# Tuning a minibinder against a PRC-barrel domain-containing protein

The target is a PRC-barrel domain-containing protein from an Armatimonadota bacterium.

Target sequence: MQYYPDFEQEDAQIGLVRLSCVTYQLADGQPDAMGWQVADMEGVIFGTVSDMLADAGSGQIVFVAIKDEESHKVSLVPVEGMYLDISHALVVVPALESDVLDSPDFTENVVDVMPFVEYWLNLARAQSG

Starting minibinder: LSERERQSGKERLSPEQREEIGKALEPQYKALYRKRVAAGADPEEQLALLTYRFAAFMGGLPEAVEAFKREVLA

Backbone model:
Amino acid sequence: MQYYPDFEQEDAQIGLVRLSCVTYQLADGQPDAMGWQVADMEGVIFGTVSDMLADAGSGQIVFVAIKDEESHKVSLVPVEGMYLDISHALVVVPALESDVLDSPDFTENVVDVMPFVEYWLNLARAQSG
Amino acid sequence: LSERERQSGKERLSPEQREEIGKALEPQYKALYRKRVAAGADPEEQLALLTYRFAAFMGGLPEAVEAFKREVLA
């Protein structure tokens, strides 16, 4: 998934750009998952896509921001390993809802995504045994 | 939203949908394994991780999980 940023509207955050904050256009044939429903690895539909974060240099989406239906907490979840079901407008993540809820809060005050990277790396190590 | 709608709980994917998702993910997870191992990741850790995640998407169907392991190791 790629986008074409309008650099005049680029967020001051270094390295990653929130797609909700810019004018973007995805490559032909790439689905726009903004607003899609999200299911966890056991098939529980628990939230919606509220934003996507792209690497400014490469244009690649690296995180999807997911808003939990009940708590309204927003979490960053790595795009790698997700399944995008275009026919149902659905994202399926390789984590339990409880794992997503335990991740750091993604608020407008976040300036560094390394805590999110570290969380998901640690979870992956736990899942690998 | 009505009280009954909130009390009915969260919507869930059917076993058939989960199996279909798992089948669609199989080539993606094989490619991800190979990419990560080529980049220096521990093969045993990656096999365990991706098999665990694949099993979840398949709803725990053991024949499909074992086939996935064999194809990744080949």

All structures here are computer models, and every effect on binding is predicted from them rather than measured.

## The helices facing target Tyr83 and Met41

Under Leu25→Pro/Leu32→Trp, predicted binding is far worse than for the starting design, which remains the baseline. In binder helix 2, Leu25 rests against target Tyr83 and Leu32 against target Glu80, but the mutant cannot be placed reliably on the target. Proline lacks the amide hydrogen that a helix needs and tryptophan adds considerable bulk, so either could be responsible.

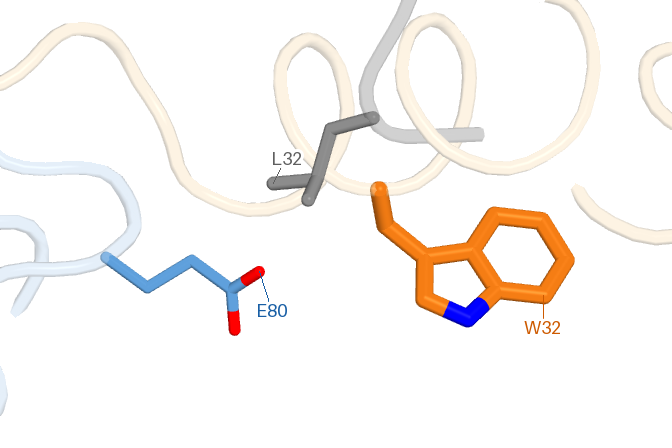
Leu32→Trp is overlaid on the baseline pose near target Glu80, with the old side chain gray, the new one orange and the target blue. The close-ups each come from a single predicted structure, whose polar contacts are dashed; some don't hold up in repeat predictions, and the text doesn't count them.

Bearing Leu25→Phe/Phe57→Trp, the binder is predicted to bind less strongly, and the baseline stands. Phe25 keeps target Tyr83 and also reaches Val92. In helix 3, Trp57 retains target Met41 and Val92 but trades Val93 and Pro94 for Gly43. The larger ring may fit this nonpolar patch less well, although the two substitutions cannot be judged separately.

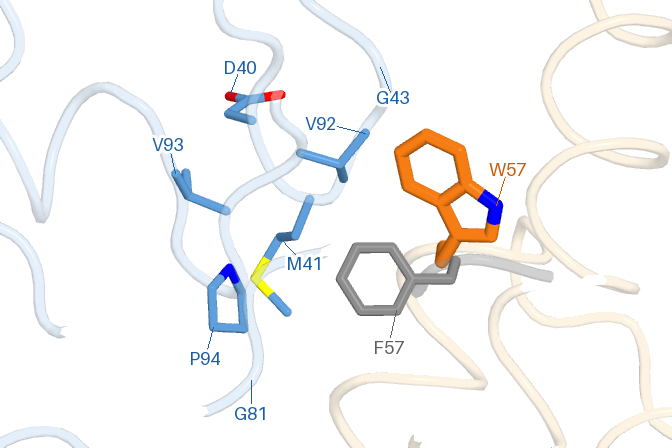
Phe57→Trp is shown with target Met41, Gly43, Val92, Val93 and Pro94.

For Glu11→Lys/Phe57→Met, the computed verdict is improved binding, and this mutant becomes the baseline. Met57 gives up target Val92, Val93 and Pro94, but stays against Met41 and forms a backbone hydrogen bond with it. In the binder's loop, Lys11 preserves the backbone hydrogen bond to target Ile45 while losing the side-on contact. A flexible methionine may let the backbones approach more closely, and replacing a negative charge with a positive one may suit this acidic target.

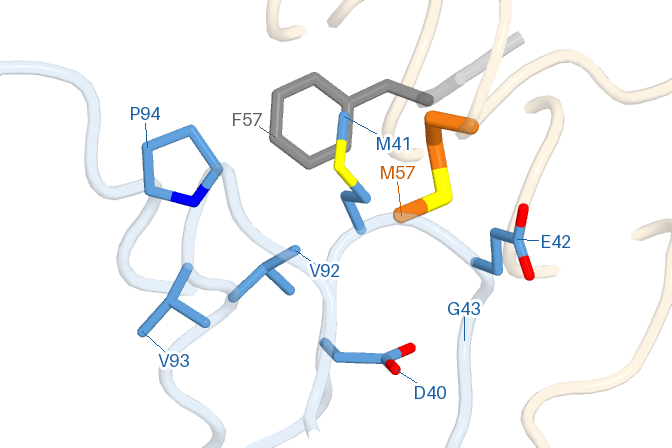
Phe57→Met is shown beside target Asp40 to Gly43 and Val92 to Pro94.

The complex bearing Ile21→Phe/Leu32→Ile is likely much looser than the baseline, so neither substitution is kept. Binder Ile21 touches target Tyr83 and Val92, and Phe21 extends to Asp85 and Leu90 as well. Ile32 still meets target Glu80. However, binder Met57 loses its backbone hydrogen bond to target Met41. The ring may shift helix 2 and its neighbor, a reminder that a wider footprint need not mean a better fit.

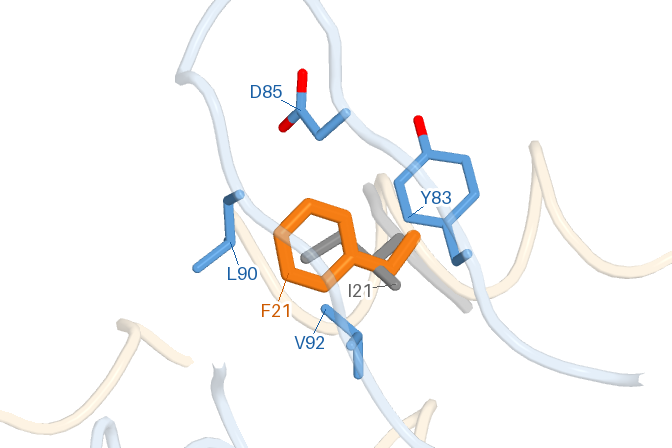
Ile21→Phe is shown with target Tyr83, Asp85, Leu90 and Val92.

## The binder's loop and helix 3

Lys10→Tyr/Leu25→Ile is likely highly detrimental to binding and is not retained. In the baseline, the binder's Lys10 lies along target Val44, Phe46 and Glu70 and forms a salt bridge with Glu97. Tyr10 makes no lasting contact, and the backbone hydrogen bond from binder Met57 disappears too. Since Ile25 still touches target Tyr83, removing a positive charge from between the glutamates is the more apparent cause.

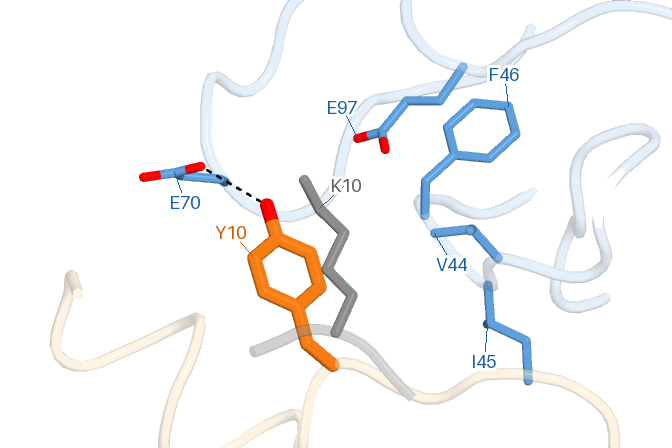
Lys10→Tyr is shown with target Val44, Phe46, Glu70 and Glu97.

Under Ala48→Leu/Ala56→Phe, modelled binding is much worse, leaving the baseline unchanged. These helix 3 alanines sit against target Ser128 and Met41, respectively, and the mutant has no dependable bound arrangement. Where a methyl group already reaches the target, there is probably little room for a large side chain.

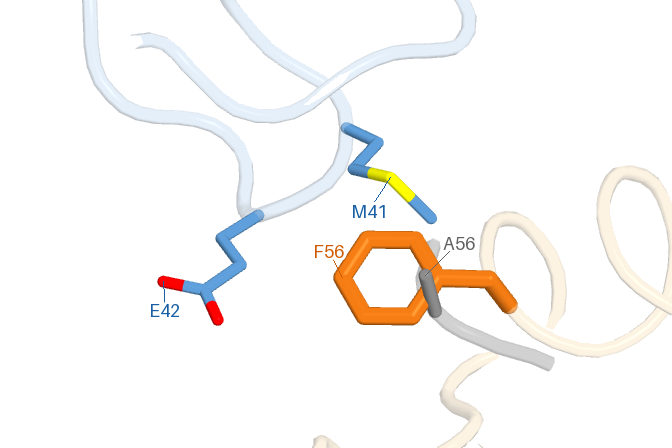
Ala56→Phe is shown beside target Met41 and Glu42.

Bearing Arg53→Trp/Leu61→Asp, the binder is expected to bind more strongly, and both substitutions enter the baseline. Like the arginine, Trp53 contacts target Met41 and Pro94 and hydrogen-bonds to Gln127, but it also reaches Gly81. Binder Tyr29 regains a hydrogen bond to the Gly81 backbone. An indole plausibly suits this site because it combines a broad nonpolar face with a hydrogen-bond donor. Binder position 61 has no persistent target contact in either form, though an indirect contribution remains possible.

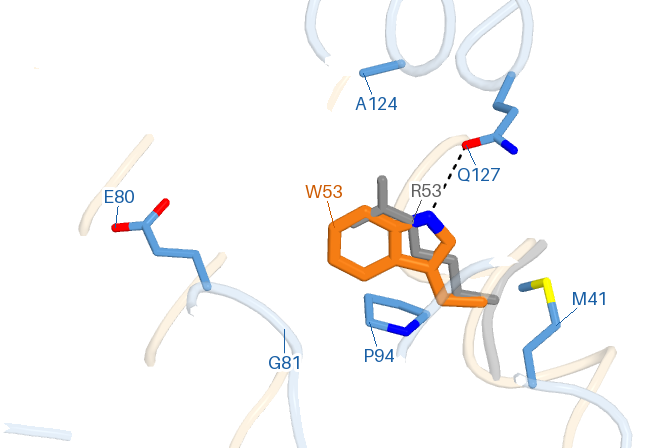
Arg53→Trp is shown with target Met41, Gly81, Pro94 and Gln127.

With Leu49→Tyr/Met57→Ile, the complex is likely far looser, and the baseline holds. Binder Leu49 lies across Ala124, Gln127 and Ser128 of the target's C-terminal helix, whereas Tyr49 keeps only Ala124. Ile57 merely grazes target Met41 and Val92 and lacks the backbone hydrogen bond. A long ring and a β-branched side chain thus each appear to loosen part of helix 3.

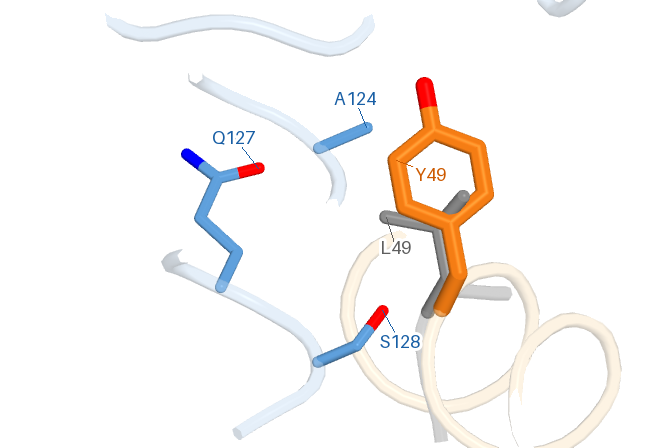
Leu49→Tyr is shown with target Ala124, Gln127 and Ser128.

Leu13→Val/Ala48→Pro is likely detrimental to binding and is set aside. In the binder's loop, Leu13 reaches target Ala39, Gly43, Ile45 and Leu90. The shorter valine keeps only Gly43, including the backbone hydrogen bond. Pro48 still touches target Ser128 but may strain helix 3. New hydrogen bonds from binder Gln17 to target Asp85 and His88 apparently do not compensate.

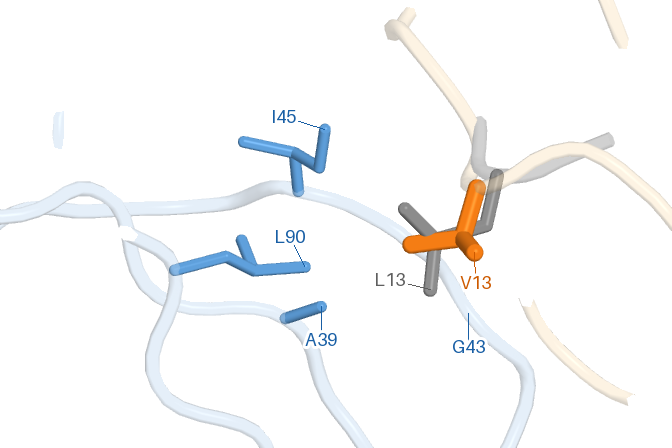
Leu13→Val is shown with target Ala39, Gly43, Ile45 and Leu90.

Under Tyr52→His/Trp53→Met, predicted binding is worse, so both baseline residues stay. Binder Tyr52 spans target Met41 and Gln127, while His52 reaches only Gln127. Met53 keeps target Met41 and Pro94 but loses Gly81, and it cannot donate the hydrogen bond to Gln127. The result suggests that large aromatic residues help fill the space between the target's loops and its helix.

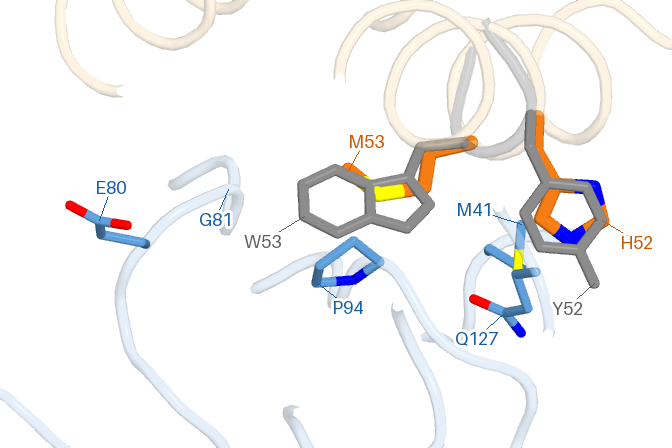
Tyr52→His/Trp53→Met is shown with target Met41, Gly81, Pro94 and Gln127.

## Helix 1 and the target's C-terminal helix

Bearing Arg4→Gly/Glu45→Gln, the binder is predicted to bind with about the same strength, and the baseline is retained. Gly4 removes a salt bridge between binder helix 1 and target Glu42. In helix 3, Gln45 settles against target Ser128, which the glutamate only brushes. Either the salt bridge contributes little, as is common for exposed ion pairs, or the two effects cancel.

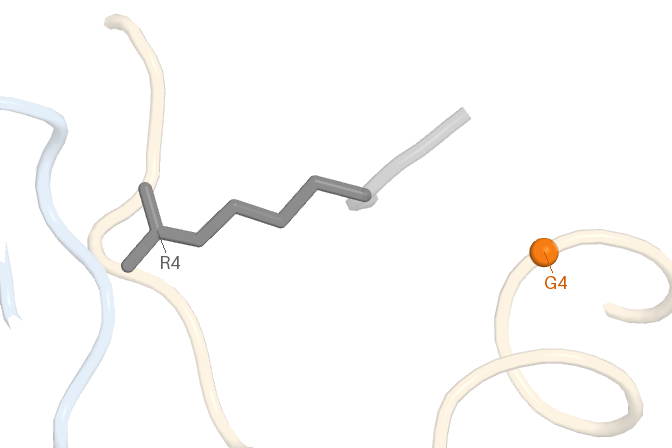
Arg4→Gly is shown with the baseline binder overlaid on the mutant's pose, and no target residue is close enough to appear.

For Arg12→Asn/Leu49→His, the computed verdict is much weaker binding, and the mutant is dropped. Binder Arg12 lies against target Val44, but Asn12 only skims Gly43 and Val44. His49 retains target Ala124, Gln127 and Ser128 and even adds a hydrogen bond to Gln127. The contacts alone do not explain so large a loss. Possible costs are the missing length and charge of arginine and the partial burial of a polar ring.

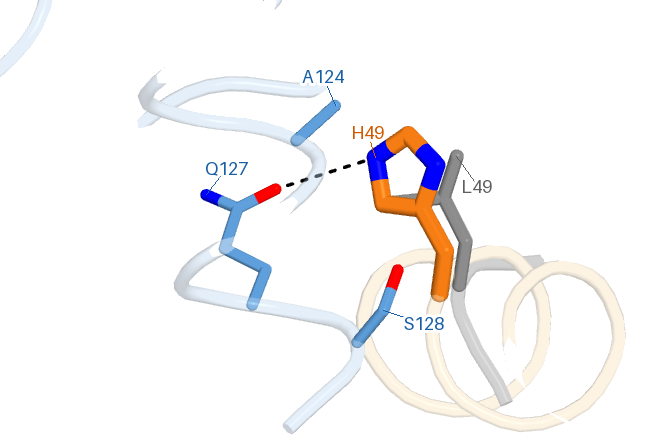
Leu49→His is shown with target Ala124, Gln127 and Ser128.

The complex bearing Arg4→Tyr/Leu49→Arg is likely much looser than the baseline, which stays in place. Tyr4 loses the salt bridge to target Glu42. Arg49 touches only target Ala124, and binder Ala48 comes away from Ser128. Because the same salt bridge is lost with little net effect in the Gly4 mutant, position 49 is the likelier culprit. Tyrosine, histidine and arginine there all accompany large predicted losses, pointing to a preference for a compact nonpolar residue.

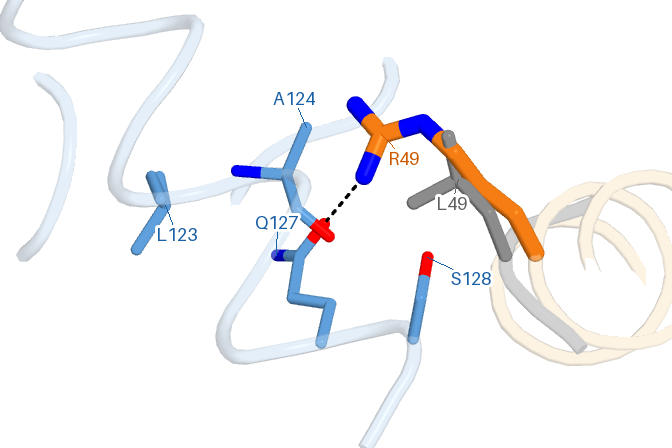
Leu49→Arg is shown with target Leu123, Ala124, Gln127 and Ser128.

## Helix 2 along the target's Tyr83 strand

Ile21→Phe/Leu25→Ser is likely very damaging to binding and is not carried forward. Phe21 again spreads over target Tyr83, Asp85, Leu90 and Val92, while Ser25 still touches Tyr83. Binder Met57 shifts its side-chain contact from target Met41 to Val92. Both Phe21 mutants disturb this distant residue, which supports the idea that the ring displaces the binder, though serine may also weaken helix 2.

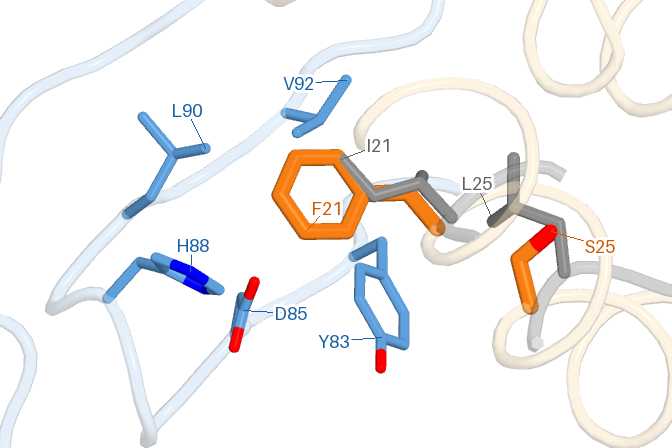
Ile21→Phe/Leu25→Ser is shown with target Tyr83, Asp85, Leu90 and Val92.

Under Ile21→Val/Lys35→Val, predicted binding is essentially unaffected, and the baseline does not change. Val21 keeps target Tyr83 and also touches Val92, so this position seems to accept a smaller aliphatic residue. Val35 gives up a salt bridge to target Glu80 at no evident net cost, perhaps because binder Arg36 lies near the same glutamate.

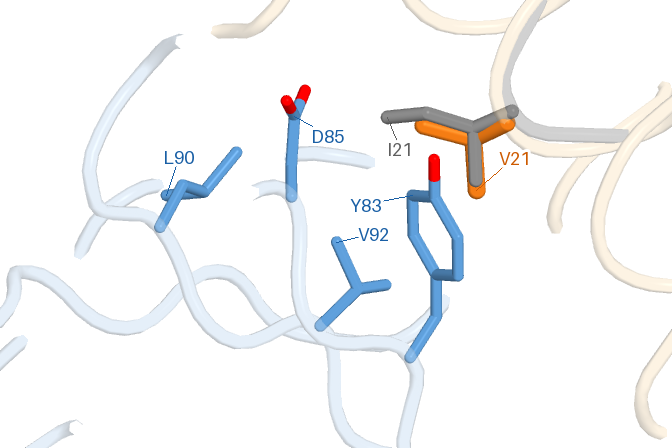
Ile21→Val is shown with target Tyr83, Asp85, Leu90 and Val92.

Bearing Glu20→Arg/Leu25→Gln, the binder is predicted to bind more strongly, and this mutant takes over as the baseline. Binder Glu20 has no stable partner, whereas Arg20 forms a salt bridge with target Asp85. Gln25 maintains the contact with target Tyr83, and binder Ile21 regains Val92, although binder Tyr29 loses its hold on Gly81. The charge reversal is the most natural explanation, but its effect is not isolated from that of the glutamine.

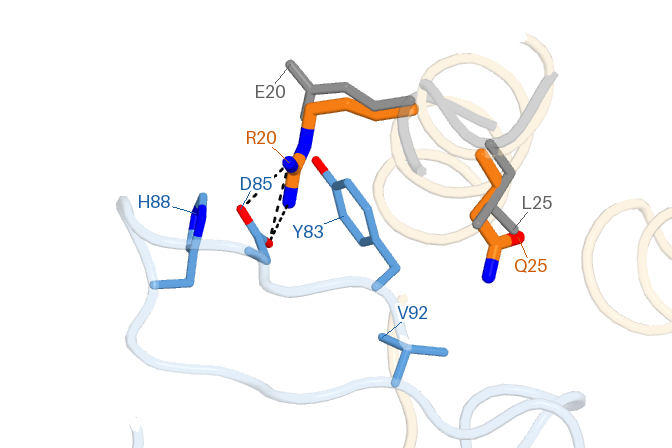
Glu20→Arg/Leu25→Gln is shown with target Tyr83, Asp85, His88 and Val92.

## The loop beside target Gly43 and Val44

For Lys10→Trp/Leu13→Glu, the modelled verdict is far poorer binding, and the baseline is kept. Binder Lys10 forms salt bridges with target Glu70 and Glu97, while Leu13 meets Gly43 and Leu90. No credible complex emerges for the mutant. It removes a well-paired charge and puts a carboxylate in a nonpolar site, and either could unseat the loop.

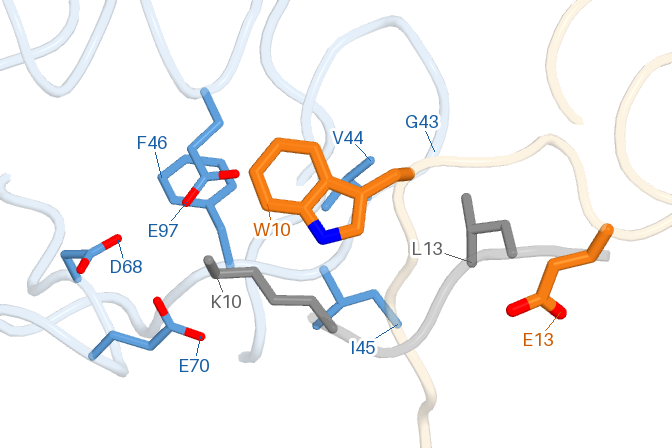
Lys10→Trp/Leu13→Glu is overlaid on the baseline pose with target Gly43, Val44, Glu70 and Glu97.

With Arg12→Ser/Leu32→Arg, the complex is likely much looser, so neither substitution is adopted. Binder Arg12 covers target Val44, and Leu32 only brushes Glu80 and Gly81. The mutant's position on the target is too uncertain to assign contacts. Serine, like asparagine, may be too short to cover Val44. Yet every mutant altering Leu32 also fares badly, so that residue may support the binder's own fold.

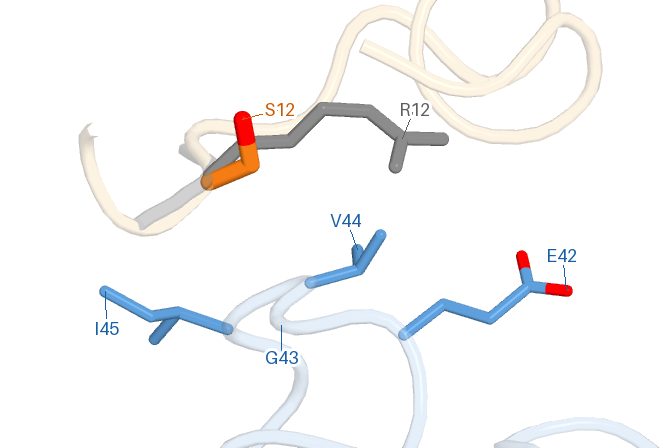
Arg12→Ser is shown with target Glu42, Gly43, Val44 and Ile45.

Leu13→Glu/Arg18→Val is likely severely detrimental to binding, and the baseline stands. Binder Arg18 lies along target Glu42 and hydrogen-bonds to its backbone, which a valine side chain cannot do. As with the other Glu13 mutant, no trustworthy bound model results. This fits a need for a nonpolar residue beside target Leu90, although the loss of Arg18 may also contribute.

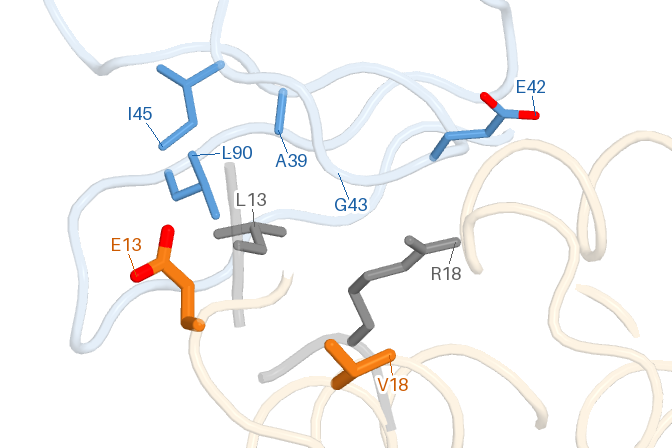
Leu13→Glu/Arg18→Val is overlaid on the baseline pose with target Glu42, Gly43, Ile45 and Leu90.

## The interface as a whole

The best design carries Glu11→Lys/Glu20→Arg/Leu25→Gln/Arg53→Trp/Phe57→Met/Leu61→Asp. It is predicted to bind far better than the starting design, and its interface is modelled with confidence.

Final sequence: LSERERQSGKKRLSPEQRERIGKAQEPQYKALYRKRVAAGADPEEQLALLTYWFAAMMGGDPEAVEAFKREVLA

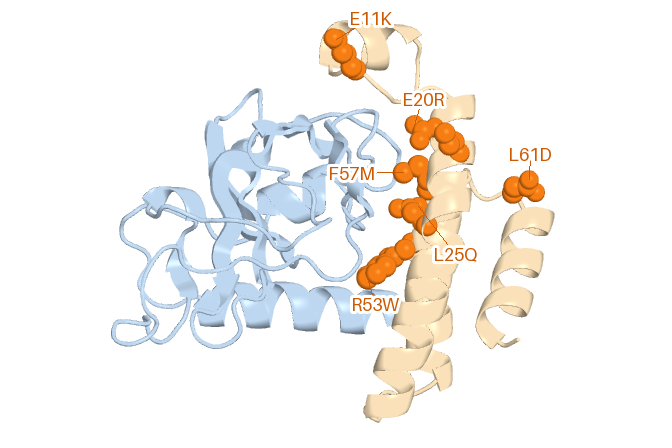
The final complex shows the target in pale blue and the binder in pale orange, with side chains that differ from the start as orange spheres.

Because substitutions come in pairs, preferences at single positions remain inferences. In the binder's loop, the predictions favor Lys10 between target Glu70 and Glu97, a long Arg12 over Val44, and a nonpolar Leu13 against Leu90. Binder positions 11 and 13 hold target Ile45 and Gly43 through backbone hydrogen bonds.

Along helix 2, they favor a modest aliphatic residue at position 21 against target Tyr83 and Val92, with glutamine accepted at 25. Arg18 meets the backbone of target Glu42 and Arg20 pairs with Asp85, while the salt bridges from binder positions 4 and 35 appear dispensable.

Along helix 3, they favor aromatic Tyr52 and Trp53, small Ala56 and flexible Met57 around target Met41, with Ala48 and Leu49 against the target's C-terminal helix. The changes to avoid, on these predictions, are proline within the helices, added bulk at binder positions 21, 48 and 56, polar or charged side chains at 13 and 49, and loss of the basic residues at 10 and 12.